# Fitting a nanobody to the helical face of a DUF4277 protein

A tryptophan sits almost at the end of the target, a DUF4277 domain-containing protein from Cyanophyceae. It belongs to a mostly helical site rich in leucine, isoleucine and methionine, and our binder is a nanobody modeled against that surface. All structures and binding effects here are computed, and none has been tested experimentally.

Target: MAHLPQQIISERIDDVVLLLEVMKKMGLPEILNQYLPRHWKQEGLDWGWVACIWLSYIISQGDHRKVRVREWVEQRHYTIEQVCGIKIRETDFTDDRLGILLKRLSKPETWK

Starting nanobody: EVQLVESGGGLVQAGGSLRLSCVASGIDSGLNFMAWYRQPPGNERDWVATIIIKVLLYADSVKGRFTVSRDNAKNTLYLQMNSLEPEDTATYYCWDILKNIWGQGTLVTVSS

Predicted structure:
Amino acid sequence: MAHLPQQIISERIDDVVLLLEVMKKMGLPEILNQYLPRHWKQEGLDWGWVACIWLSYIISQGDHRKVRVREWVEQRHYTIEQVCGIKIRETDFTDDRLGILLKRLSKPETWK
Amino acid sequence: EVQLVESGGGLVQAGGSLRLSCVASGIDSGLNFMAWYRQPPGNERDWVATIIIKVLLYADSVKGRFTVSRDNAKNTLYLQMNSLEPEDTATYYCWDILKNIWGQGTLVTVSS
């Protein structure tokens, strides 16, 4: 709340925009989706987008803590949605969701 | 257990080049989520570059001068640094993003 609409907040949002635009342009979400197929019953964002947005958090904040990712996304969700052309659900960046993602990314079988 | 050891740092004149290495042990999923950070003397760590599968991301301050590459046969990540400037003086760290493991760092000093 206190960070909207200030020059400092705008510059941080611009950094996220640049990272996400490069990731989108390079096809990173689609590449990750090939390794992380969505379960047929699963709703919400494809794993590729969850990963890309989470990585943008890590790069921009220098912080690996999953608990703060949801807050970070909430503060920026409309910007992320516009840049990426996606819809973010409240449950897309919970600790449980990010934990599943990390586990799948850490398995050697994922990358075969 | 993943361990990362950086090397290749040293003293170099402005305009010069260095290649840093980060040797990883214990990685069985490849070097798919790796980053380079640097910490200038007396300052916080700054992001330098990230490699995610085949996608390369660079900080604006190093774009065009630094190149990340990897050799999976040697479990080694490289940072080729060209056109070095005094502002590039820092301890350089590699980071395994998924495991949240940092190397010990290698010092680069760029003199005028």

Numbering runs sequentially along each chain, without an antibody scheme. Changes are always in the nanobody, and the residues they touch belong to the target. Each trial is compared with the current lead, initially the starting design.

## The CDR loops on the helical face

What does N32S do in CDR1, where Asn32 only grazes the target's Trp111?

Result: Predicted binding is weaker, so the starting design stays. Ser32 makes no steady contact, and the nanobody's Leu98 loses the target's Trp54. Serine may be too short to support this edge.

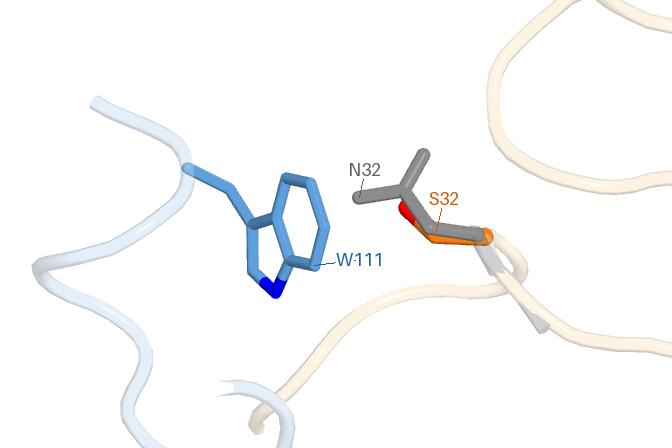
N32S beside Trp111, with the old side chain gray, the new one orange and target residues blue. Throughout, dashed lines are the polar contacts of just the one model drawn; the description keeps to bonds found in a majority of the models.

What about V55M with L57V in CDR2? Val55 rests on the target's Met26 and Leu28, and Leu57 on Val22 and Met23.

Result: The pair is predicted to be strongly deleterious and is dropped. No reliable binding pose emerges. Both positions stay hydrophobic, suggesting that shape matters too.

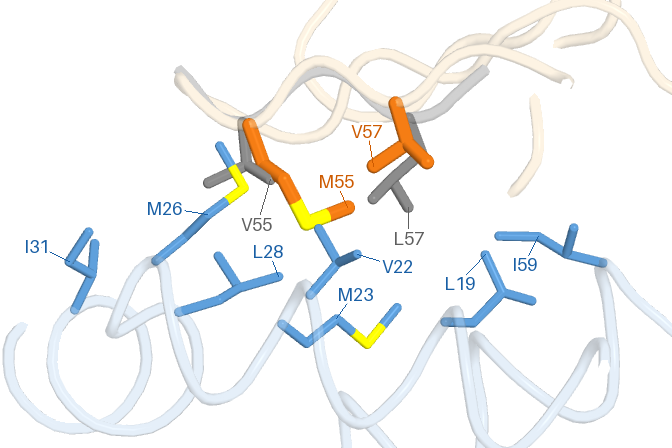
V55M and L57V near the target's Val22, Met23, Met26 and Leu28.

How do K54Q and L98I fare together? Lys54 lies against the target's Ile31, while Leu98 in CDR3 meets Trp54 and Leu105.

Result: Predicted affinity rises, and this becomes the current lead. Gln54 keeps Ile31, and Ile98 adds Ser106 to the existing contacts. Removing a charge beside a hydrophobic residue could help, as could the reshaped CDR3 packing, but the two are not separated.

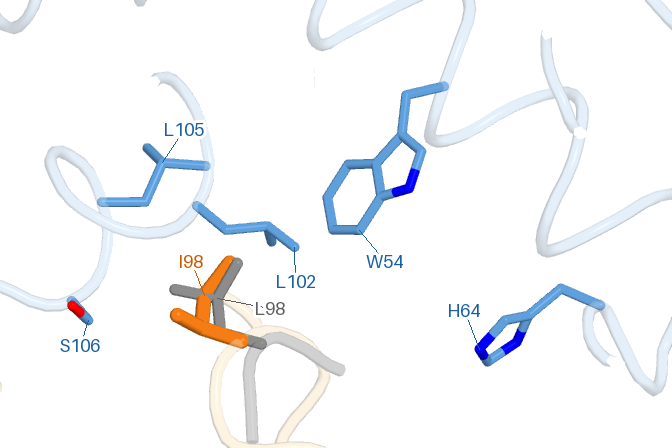
L98I among the target's Trp54, Leu105 and Ser106.

## CDR1 near Pro108 and Trp111

What happens with S29F, given that Ser29 just brushes the target's Pro108 and Trp111?

Result: Predicted binding is much weaker, and the change is discarded. Phe29 does pack against Trp111, so the contacts leave the loss unexplained.

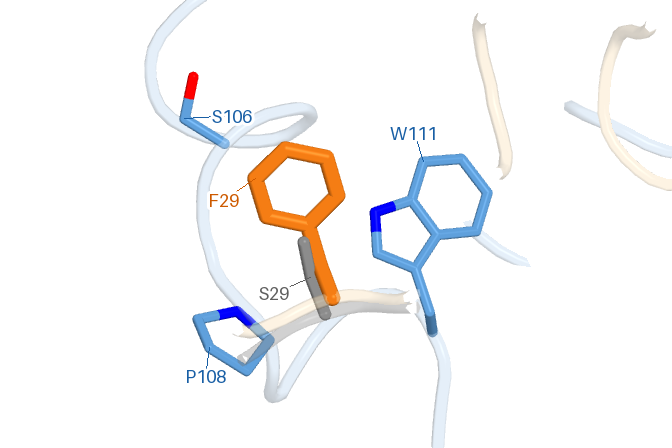
S29F near the target's Ser106, Pro108 and Trp111.

Does D28E matter, where Asp28 leans on the target's Pro108?

Result: It is predicted to be neutral, and the lead stands. Glu28 keeps Pro108, while the nanobody's Ser29 settles against Trp111. This spot apparently accepts either length of acidic side chain.

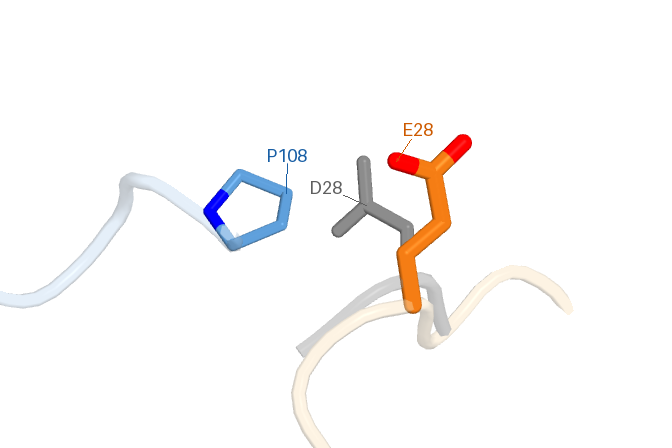
D28E beside the target's Pro108.

What if S29E is combined with I52L? Ser29 lightly touches the target's Pro108 and Trp111, and Ile52 in CDR2 sits on Leu28 and Leu55.

Result: The combination is predicted to impair binding severely and is set aside. Glu29 meets Trp111 and Leu52 keeps both leucines, but the nanobody shifts on the target. Either the new charge or the altered branching could be responsible.

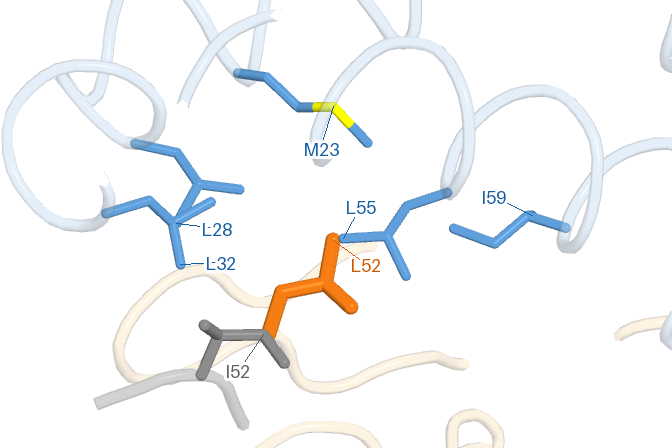
I52L near the target's Leu28, Leu32 and Leu55.

## The aliphatic patch and the CDR3 contacts

How does the interface respond to I52E with L57N? Ile52 contacts the target's Leu28 and Leu55, and Leu57 now contacts Met23.

Result: Predicted affinity falls sharply, so neither is kept. The model finds no convincing pose. Burying polar groups against these greasy residues would probably cost hydration without supplying hydrogen-bond partners.

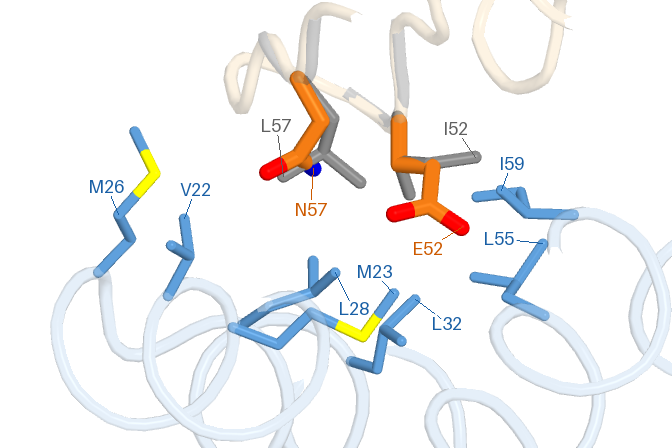
I52E and L57N overlaid on the lead's pose, near the target's Met23, Leu28 and Leu55.

What comes of S29H with I98L? Ser29 skims the target's Pro108 and Trp111, while Ile98 touches Trp54, Leu105 and Ser106.

Result: These changes are predicted to be very harmful, and the lead is unchanged. His29 lies against Trp111, and Leu98 keeps Leu105 but trades Trp54 and Ser106 for Leu102. That rearrangement may contribute, though histidine's share is unknown.

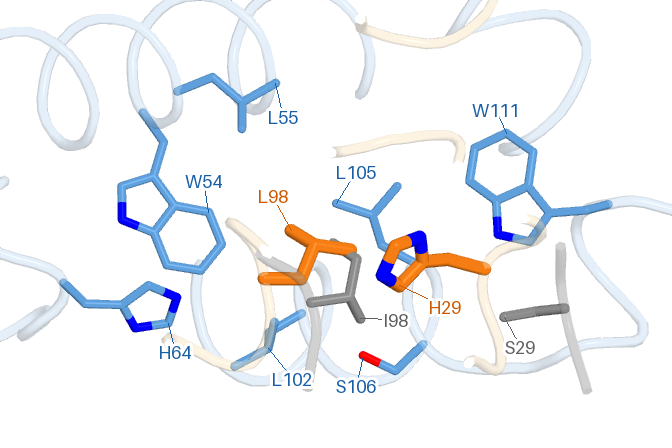
S29H and I98L with the target's Trp54, Leu102, Leu105, Ser106 and Trp111.

What do I52L and V55L do together? Both original residues touch the target's Leu28, with Ile52 also on Leu55 and Val55 on Met26.

Result: Predicted binding is far weaker, and both are dropped. No dependable pose remains. Isoleucine and valine branch at the beta carbon, next to the backbone, and leucine may not reproduce the shape they give CDR2.

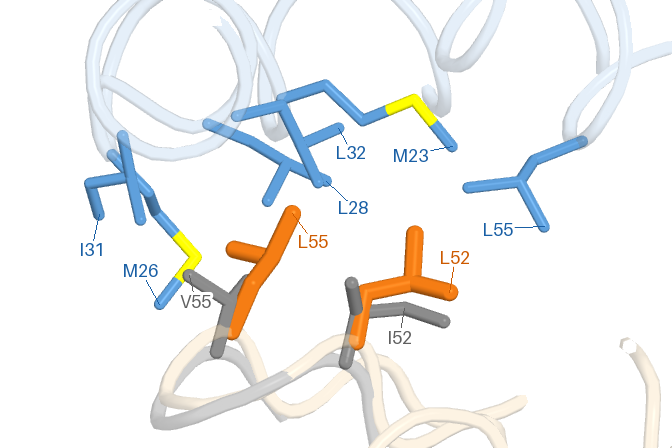
I52L and V55L overlaid on the lead's pose, near the target's Met26, Leu28 and Leu55.

What is the effect of Q54F, where Gln54 rests on the target's Ile31?

Result: The change is predicted to be highly deleterious and is not kept. Phe54 finds no stable contact. A rigid ring may be unable to lie along Ile31 as flexible lysine and glutamine do.

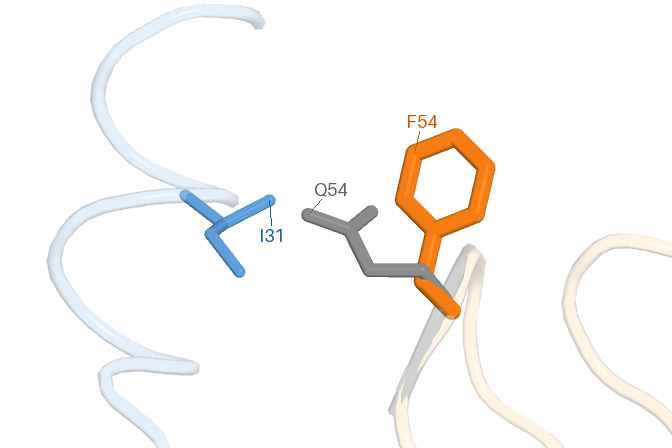
Q54F beside the target's Ile31.

And I97G in CDR3, where Ile97 currently sits against the target's Leu55?

Result: Predicted affinity drops steeply, so isoleucine stays. The complex has no trustworthy pose. Glycine removes a hydrophobic side chain and loosens the backbone, and both effects could matter.

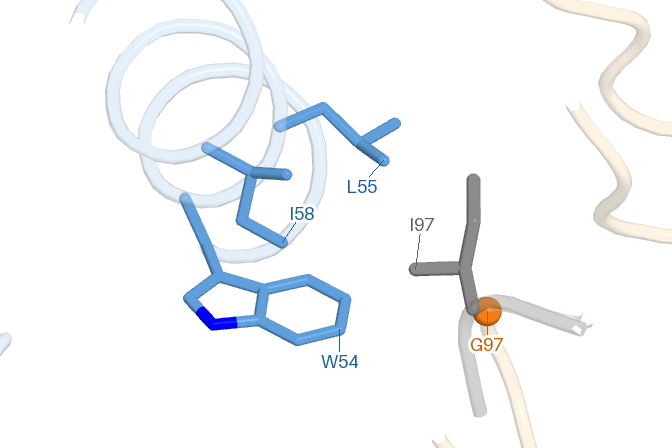
I97G overlaid on the lead's pose, near the target's Trp54, Leu55 and Ile58.

How does L57F fare, given that Leu57 packs against the target's Met23?

Result: It is predicted to impair binding greatly, and leucine is retained. Phe57 reaches Val22, Met23 and Leu28, but the nanobody's Phe33 loses the target's Leu32. The larger ring may gain local contact at the expense of the overall fit.

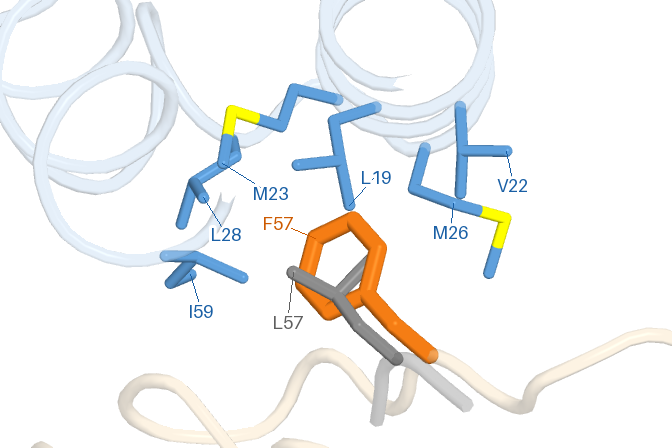
L57F among the target's Val22, Met23 and Leu28.

## The C-terminal edge and CDR2

What does S29Y do, where Ser29 has only glancing contact with the target's Pro108 and Trp111?

Result: It is predicted to be beneficial and joins the current lead. Tyr29 packs against Ser106 and makes a backbone hydrogen bond with Trp111. Phenylalanine, glutamate and histidine all packed against Trp111 instead, so this different placement probably matters more than size or aromaticity alone.

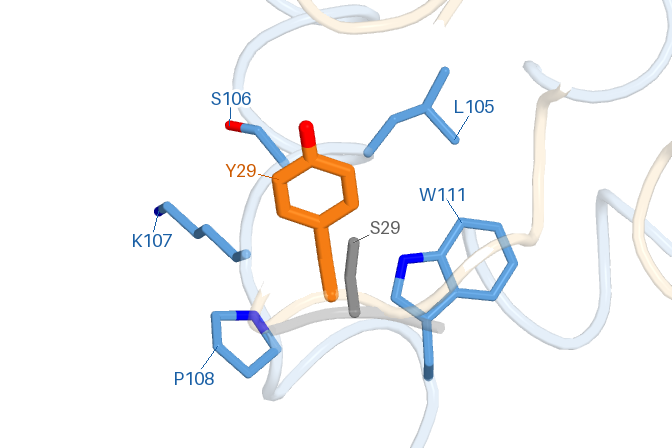
S29Y near the target's Ser106, Pro108 and Trp111.

What about I52V with L56P? Ile52 sits on the target's Leu28 and Leu55, while Leu56 hardly reaches Met26.

Result: Predicted binding is stronger, making this the current lead. Val52 contacts Leu28 and Leu32, and Pro56 remains marginal at Met26. The nanobody's Ile53 loses Leu32, and its Gln54 loses Ile31. Valine preserves beta branching and proline may stiffen the loop, but neither can be credited alone.

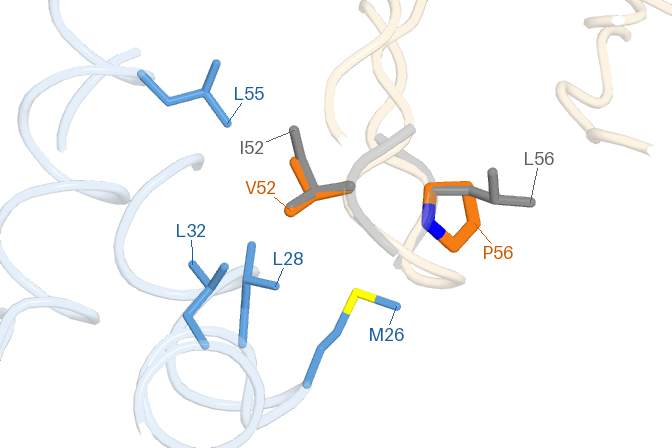
I52V and L56P near the target's Met26, Leu28, Leu32 and Leu55.

How does T50E play out, where Thr50 just grazes the target's Ile59?

Result: The change is predicted to be harmful and is left behind. Glu50 only brushes Leu55 and Ile59, although the nanobody's Ile53 regains Leu32 and its Ile97 gains Leu55. An acid in such nonpolar surroundings probably costs more than those contacts return.

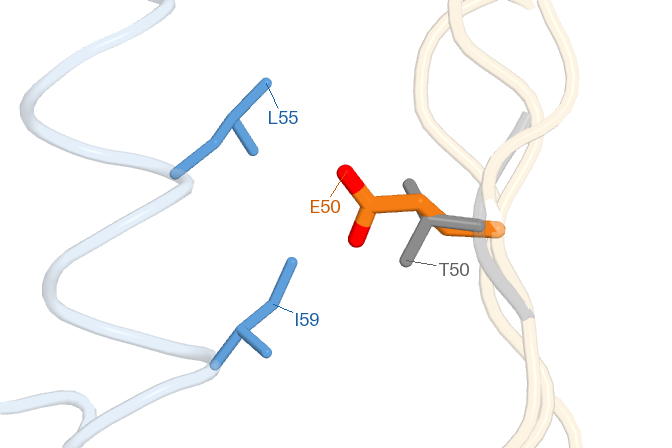
T50E near the target's Leu55 and Ile59.

## The cluster around Leu105

What follows from F33M, when Phe33 contacts the target's Leu32, Trp54, Leu105 and Trp111?

Result: The swap is predicted to be harmless but brings no gain, so Phe33 stays. Met33 keeps only Leu105, and the nanobody's Tyr29 loses its hydrogen bond, while its Ile97 picks up Leu55. Hydrophobic repacking may compensate, and that bond seems dispensable here.

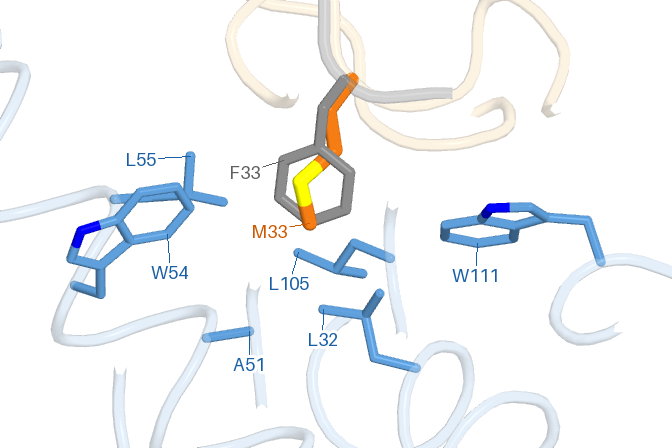
F33M among the target's Leu32, Trp54, Leu105 and Trp111.

What happens with N32M and V52S? Asn32 now packs against the target's Trp111, and Val52 against Leu28 and Leu32.

Result: Predicted affinity falls a long way, and the pair is rejected. No credible pose is found. A small, polar serine plausibly leaves the leucines poorly covered, though methionine may contribute too.

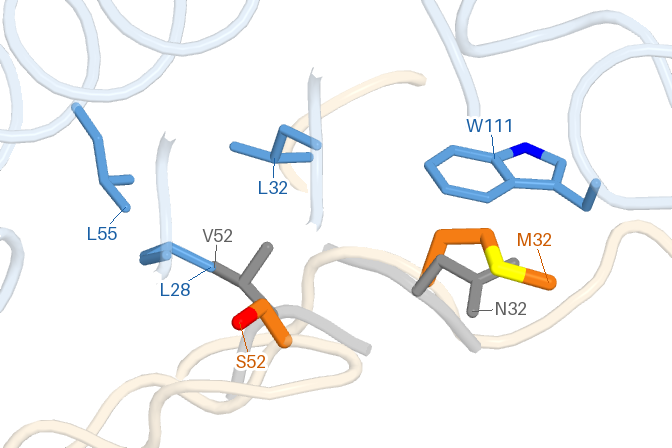
N32M and V52S overlaid on the lead's pose, near the target's Leu28, Leu32 and Trp111.

How do F33R and K99D fare? Phe33 nestles among the target's Leu32, Trp54, Leu105 and Trp111, while Lys99 scarcely touches Ser106.

Result: Predicted binding is much weaker, and the lead holds. The model cannot place the nanobody with confidence. Arginine's charge in a hydrophobic cluster is a likely cause, but the charge reversal at 99 is not tested alone.

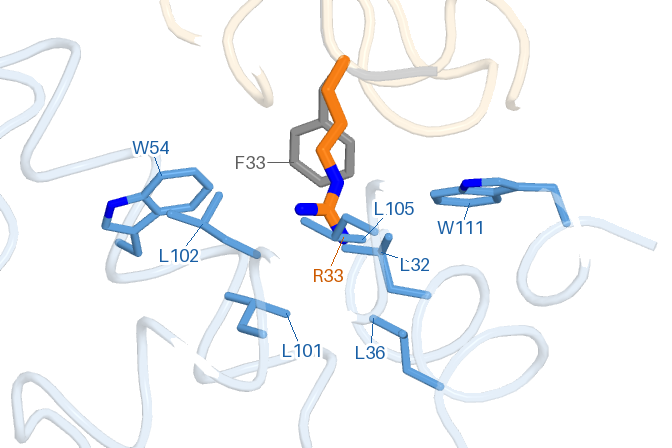
F33R overlaid on the lead's pose, among the target's Leu32, Trp54, Leu105 and Trp111.

## The whole interface

The best design carries S29Y, I52V, K54Q, L56P and L98I. Its modeled interface is confident, and its predicted binding is far stronger than the starting design's.

Final nanobody: EVQLVESGGGLVQAGGSLRLSCVASGIDYGLNFMAWYRQPPGNERDWVATIVIQVPLYADSVKGRFTVSRDNAKNTLYLQMNSLEPEDTATYYCWDIIKNIWGQGTLVTVSS

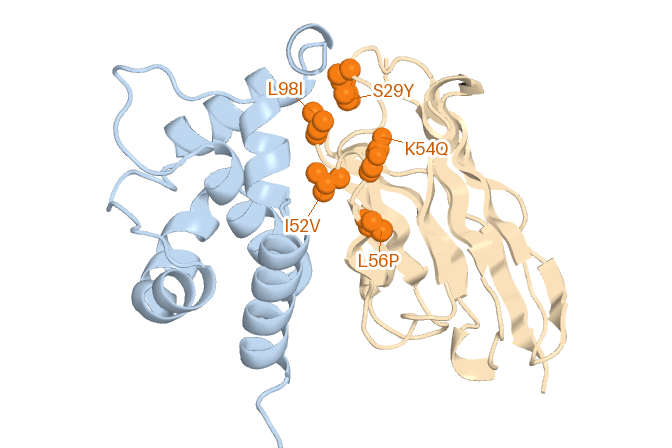
The final complex, with the target pale blue, the nanobody pale orange and changed side chains as orange spheres.

The predictions favor a closely fitted hydrophobic surface. In CDR1, that means phenylalanine or methionine at 33 facing the target's Leu105, with Tyr29 and Asn32 by Trp111 and either acid at 28 on Pro108. In CDR2, they favor beta-branched residues at 52 and 55 over the target's Leu28, and Leu57 on Met23. Gln54 and Pro56 accompany predicted gains, though only in pairs.

In CDR3, the favored residues are Ile97, which meets the target's Trp54 and makes a backbone hydrogen bond with His64, and Ile98, on Leu105 and Ser106. The nanobody's Trp47, Ile53, Trp95 and Asn100 also carry contacts but are never varied. Nor is its Asp60, which lies near the like-charged Asp15 of the target.

The predictions argue against glutamate at 50, glycine at 97, serine at 32 and phenylalanine at 29, 54 or 57. Less certainly, since these come from paired changes, they disfavor arginine at 33 and polar residues at 52 or 57. On this target, shape and placement appear to count for more than added contact.